# Side-chain recognition at the S1 motif domain of DHX8

The target is the S1 motif domain of the mouse ATP-dependent RNA helicase DHX8.

Target sequence: GDIYNGKVTSIMQFGCFVQLEGLRKRWEGLVHISELRREGRVANVADVVSKGQRVKVKVLSFTGTKTSLSMK

Starting minibinder sequence: MSPRALRISTWTGNIANELADALKVTKSKRLRRRLERDQEKVVSAAMDFYAVYRRPGAPESEIRRALDILESALNKAAEAIREARRAQ

Modelled complex:
Amino acid sequence: GDIYNGKVTSIMQFGCFVQLEGLRKRWEGLVHISELRREGRVANVADVVSKGQRVKVKVLSFTGTKTSLSMK
Amino acid sequence: MSPRALRISTWTGNIANELADALKVTKSKRLRRRLERDQEKVVSAAMDFYAVYRRPGAPESEIRRALDILESALNKAAEAIREARRAQ
Repeated sequence: GDIYNGKVTSIMQFGCFVQLEGLRKRWEGLVHISELRREGRVANVADVVSKGQRVKVKVLSFTGTKTSLSMK
Repeated sequence: MSPRALRISTWTGNIANELADALKVTKSKRLRRRLERDQEKVVSAAMDFYAVYRRPGAPESEIRRALDILESALNKAAEAIREARRAQ
């Protein structure tokens, strides 16, 4: 699947929100906590990512205007 | 964040991890489709909650409604996870 550059805009207890870059529109998606790391369980989102951090993400799905992302 | 919002946000993270674990081991196509549908609903409700929660001055009634919807999705996902575990 396609990999996009993005920037972490918010950290929540259940994951982080990422603004995708290089796209025509402002696309923001959710990396839920189980998608933050390929191996191991993440207990705290803030231990893995920081607001403003640039990341690479893969799109898992679109549901309407909602985008689910992965960092695996 | 209110005590309820914090509790539900934490539960959302726990359910997200449990759904991922269940999908790794569940072989039944019916149960997998149910788990995937519940995962999509939890993600969608979590994103809707975040959209409301992050607006300064968002009405308490909108926040409560978003939390109610997310909590309902979480209850359904929890039930699907329990069913998948019993099938193992």

All structures and binding outcomes described here are computed predictions, not measurements.

## Around the target's M12, Q13 and F14

The starting design is the first reference, and against it the M1Y variant looks like a large step backward in predicted binding. The binder's M1 lies in a loop and only grazes target M12. With the bulkier, more rigid tyrosine there, the binder can no longer be placed on the target with confidence. So slight an original contact does not explain the loss.

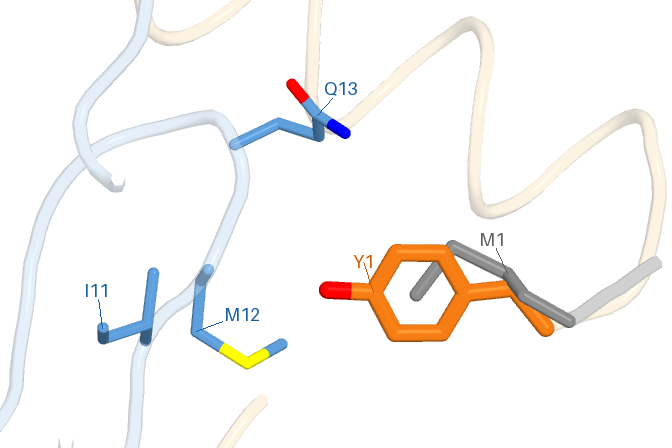
M1Y is shown with the old side chain in gray, the new one in orange, and target I11, M12 and Q13 in blue. In every panel, a dashed line is a polar contact in that particular model; the text follows the consensus of the predictions, so the two can differ.

Predicted binding worsens sharply with Y50N. On the binder's helix 2, Y50 hydrogen-bonds to target S10 and packs against S10, M12 and F17. Asparagine can form hydrogen bonds but probably lacks the reach and nonpolar surface to cover this patch, and no reliable bound arrangement emerges.

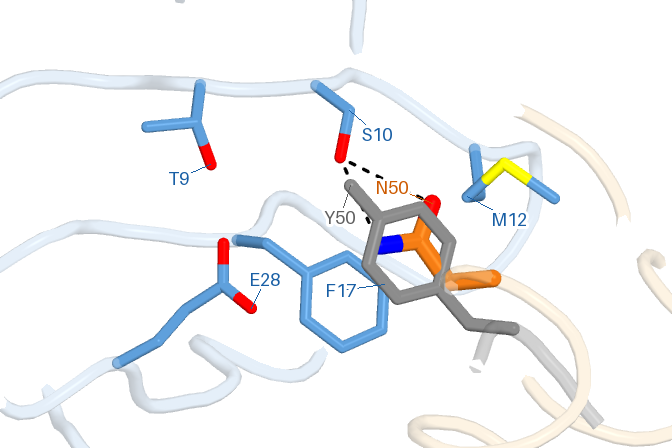
Y50N is shown with target T9, S10, M12, F17 and E28.

For Y50T, the computed binding outlook is strongly negative. Threonine keeps a hydroxyl group, but holds it close to the backbone and has no ring to lay against target M12 and F17. The binder's placement again becomes uncertain, suggesting that a hydroxyl alone cannot stand in for tyrosine.

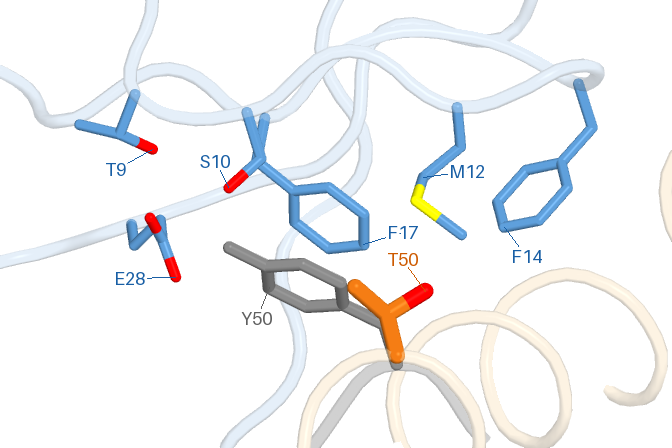
Y50T is shown among target S10, M12, F14 and F17.

Taken alone, the A46G variant may well bind less tightly than the reference, according to the prediction. The methyl group of binder A46, on helix 2, rests against target F14, which glycine hardly reaches. Binder S9 also loses its packing with F14, although binder V43 gains contact with target H32. Poorer cover of the aromatic ring is a plausible cause, as is glycine's tendency to loosen a helix.

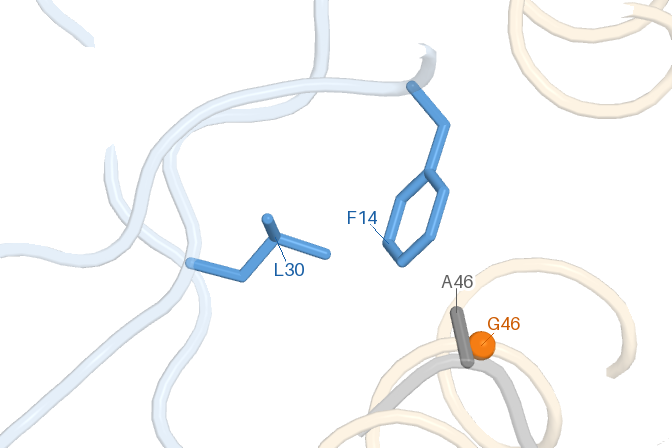
A46G is shown beside target F14 and L30.

T10D is predicted to make a much worse binder. On the binder's helix 1, T10 just brushes target Q13, and the aspartate variant has no dependable modelled complex. A carboxylate may be costly to bring to the interface without a positive partner, but the contacts leave the reason open.

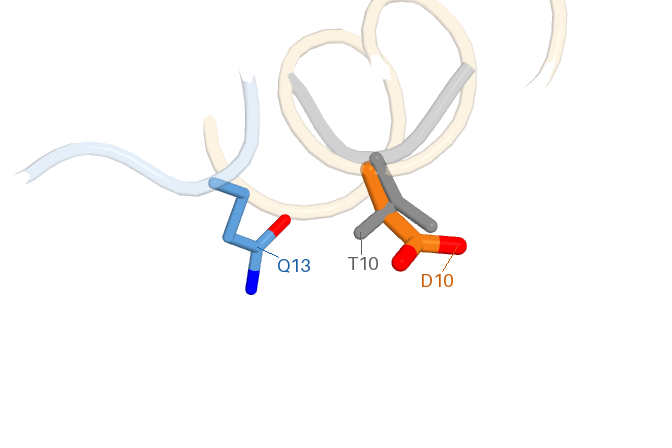
T10D is shown beside target Q13.

## The target's R41 loop and strand surface

What E18D produces, in the prediction, is much tighter binding. The binder's E18, on helix 1, has no lasting contact with the target, whereas D18 forms a salt bridge with R41 in a target loop. The charge is unchanged, so geometry is the likely explanation: the shorter, less flexible side chain may hold its carboxylate where the arginine can meet it. E18D is carried forward, and this variant becomes the reference.

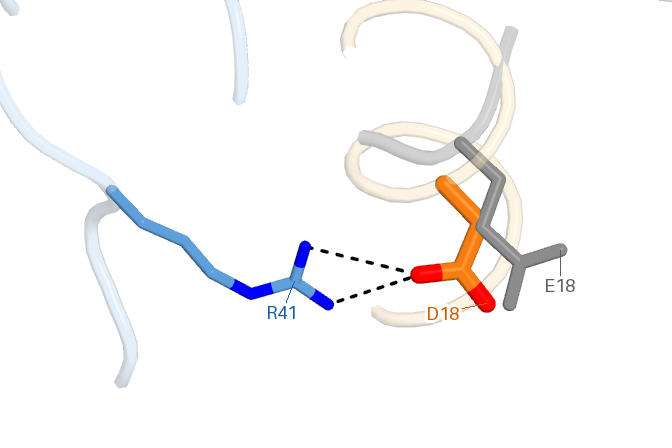
E18D is shown with target R41.

The Y50M variant looks like a major setback for predicted binding relative to the new reference. Methionine packs against target M12, F14 and F17, so the nonpolar patch is still engaged, but tyrosine's hydrogen bond and packing with target S10 are gone. Together with the asparagine and threonine variants, this suggests that the site favors an aromatic ring and a polar tip in one side chain.

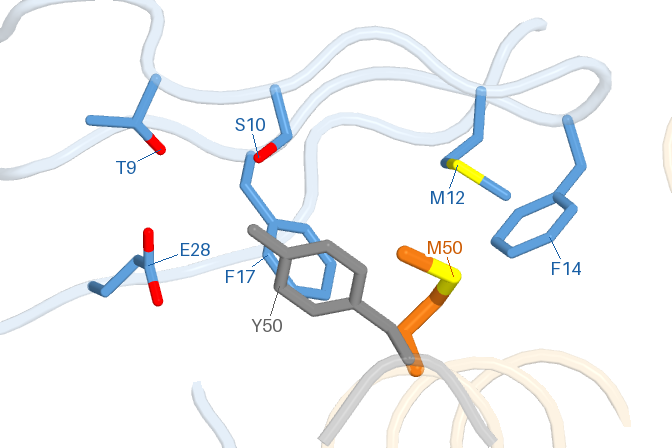
Y50M is shown among target S10, M12, F14 and F17.

Modelled binding falls steeply with A20N. The binder's A20, on helix 1, makes only glancing contact with S34 in a target helix. Asparagine packs against that serine, and binder A16 settles against target H32. These added contacts do not account for the result, though partly burying an amide without a hydrogen-bond partner could carry a cost.

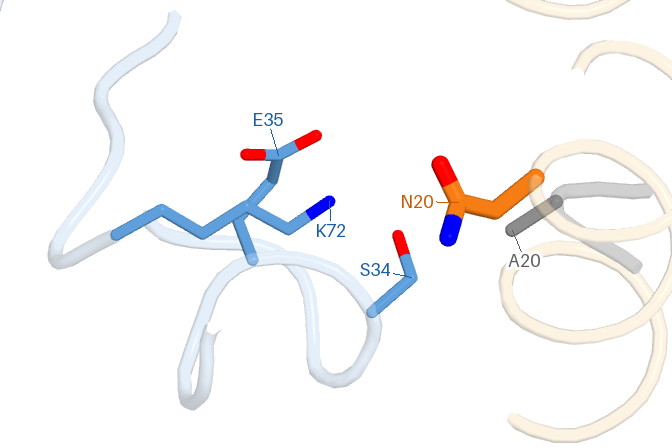
A20N is shown with target S34, E35 and K72.

The predicted outlook for M47W is decidedly poor. In the reference, binder M47 on helix 2 lies against target strand residues L30, K66 and T67. Tryptophan keeps these neighbors and extends to target F17, E28 and G29, but binder S9 loses its packing with target F14, as does binder Y53 with target M12. The large indole may prop the surfaces apart where flexible methionine lets them close.

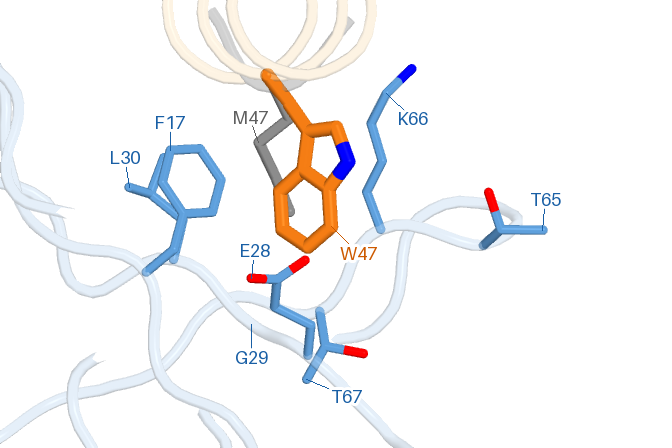
M47W is shown among target F17, E28, G29, L30, K66 and T67.

On its own, N17I is expected to leave the binder far less tightly bound than the reference. Binder N17, on helix 1, packs against target R41 and hydrogen-bonds to the backbone of target V42. Isoleucine has no polar group for that bond and leans on target I33 instead. Binder A16 gains packing with target H32, but the salt bridge from binder D18 to R41 disappears, suggesting that N17 helps align the target loop with its neighbor.

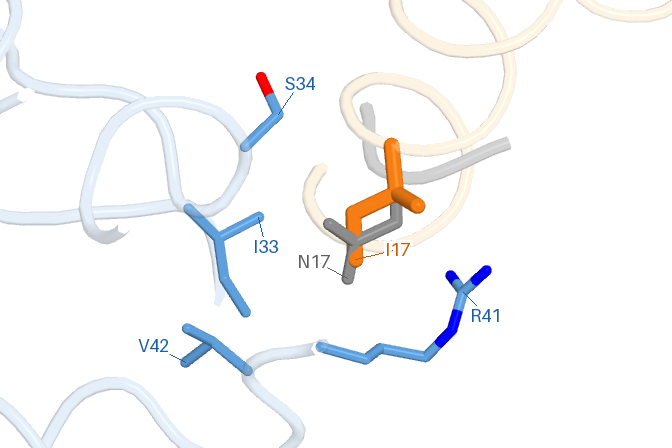
N17I is shown with target I33, S34, R41 and V42.

## The target's H32 and the sites on either side

Q39H is predicted to give a worse binder. The binder's Q39, on helix 2, only skims target H32, and histidine does the same, while binder A16 gains packing with H32. Exchanging a flexible amide for a ring thus adds no direct contact, and the contacts offer no clear cause for the decline.

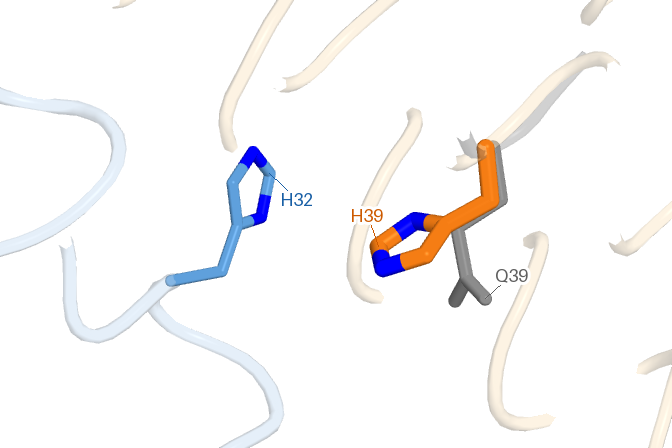
Q39H is shown beside target H32.

What T10Q yields is much weaker computed binding. The longer glutamine packs against target Q13, which threonine scarcely reaches, but on the other helix binder Y53 loses its packing with target M12. Since aspartate also fares badly here, the position may prefer threonine's compact, partly nonpolar shape.

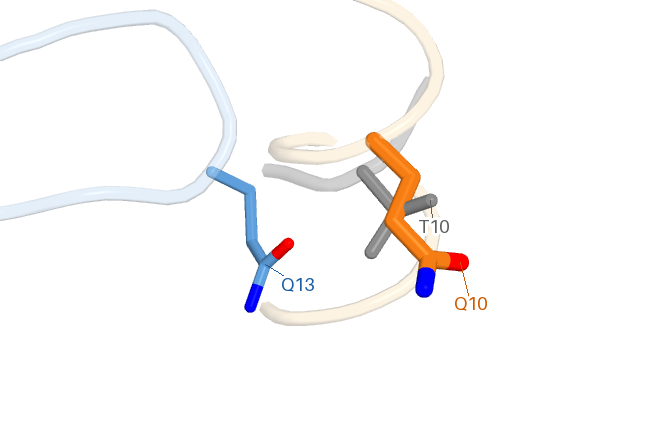
T10Q is shown beside target Q13.

The Y50P variant looks like a long step backward in the prediction. It removes the ring and hydroxyl that engage target S10, M12 and F17, and no trustworthy bound position remains. Proline also lacks the backbone NH needed for helical hydrogen bonding, so it may distort helix 2.

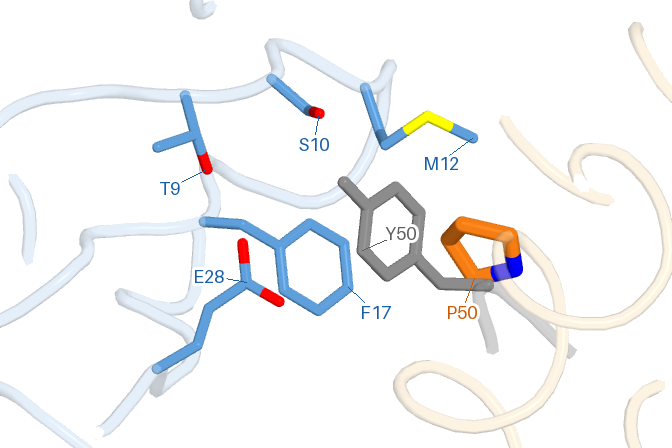
Y50P is shown with target T9, S10, M12, F17 and E28.

Predicted binding deteriorates greatly with Q39R. In place of glutamine's faint contact with target H32, arginine forms a salt bridge with target E35. Binder A16 and F49 also gain packing with target H32 and F14, respectively. These gains leave the outcome unexplained, though in general an exposed salt bridge need not repay the cost of desolvating and immobilizing its partners.

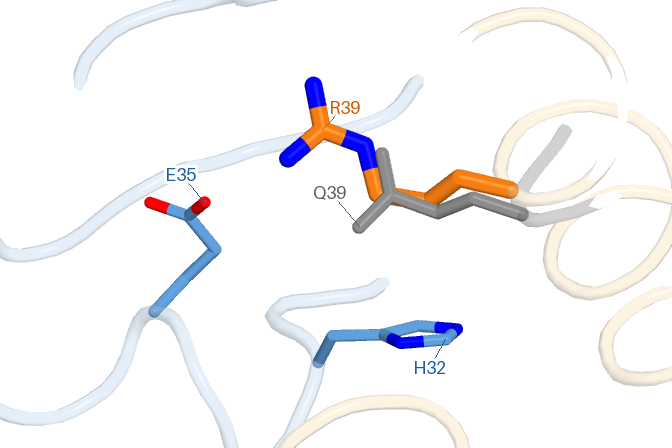
Q39R is shown with target H32 and E35.

For N17T, the modelled outlook is very unfavorable, and the binder cannot be positioned with any certainty. Threonine is polar but probably too short to reproduce asparagine's hydrogen bond to the backbone of target V42. Like isoleucine, it also branches next to the backbone, which tends to suit a helix poorly.

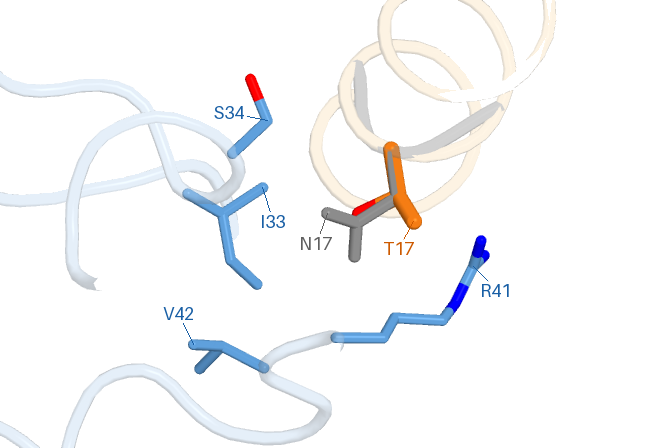
The N17T variant is laid onto the reference's pose, with target I33, S34, R41 and V42 drawn.

What A16L brings is tighter predicted binding. The binder's A16, on helix 1, lies at the limit of contact with target H32, I33 and S34. Leucine reaches H32 and packs against it, while binder N17 gains packing with I33. A larger nonpolar side chain that suits a helix plausibly fills space left open by alanine. A16L is carried forward.

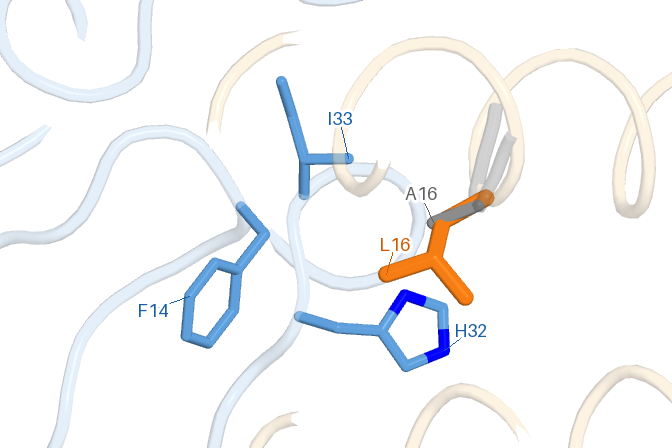
A16L is shown with target F14, H32 and I33.

## The interface as a whole

The best design of the series combines A16L and E18D. It has a confidently modelled interface and is predicted to bind far better than the starting design.

Final minibinder sequence: MSPRALRISTWTGNILNDLADALKVTKSKRLRRRLERDQEKVVSAAMDFYAVYRRPGAPESEIRRALDILESALNKAAEAIREARRAQ

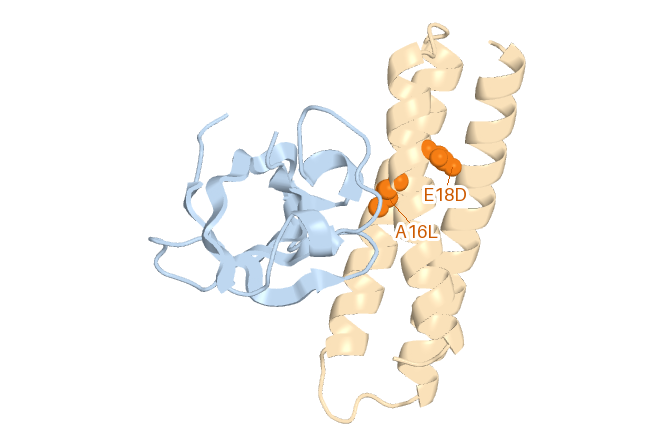
The final complex is shown with the target in pale blue, the binder in pale orange, and the side chains changed by A16L and E18D as orange spheres.

On the binder's helix 1, the predictions favor leucine at 16 against target H32, followed by closely fitted polar groups. Asparagine at 17 hydrogen-bonds to the backbone of target V42, and aspartate at 18 joins binder D21 in pairing with target R41.

On helix 2, they favor tyrosine at 50 for target S10, M12 and F17, alanine over glycine at 46 for target F14, and methionine over tryptophan at 47 for target L30, K66 and S68.

Other contacts support this arrangement, although no variant tests them directly. Binder L6, S9 and T12 cover the target's Q13 and F14 loop, while binder V43 and Y53 meet target H32 and M12, respectively. Binder S44 and D48 make polar contacts with target K66, and binder R54 pairs with target E28.

The predictions disfavor every replacement tried for binder Y50 and N17, as well as the edits at the lightly engaged positions 1, 10, 20 and 39. Extra contact alone is a poor guide on this surface. What they favor is a side chain whose length and chemistry fit its site while leaving the existing hydrogen bonds and packing intact.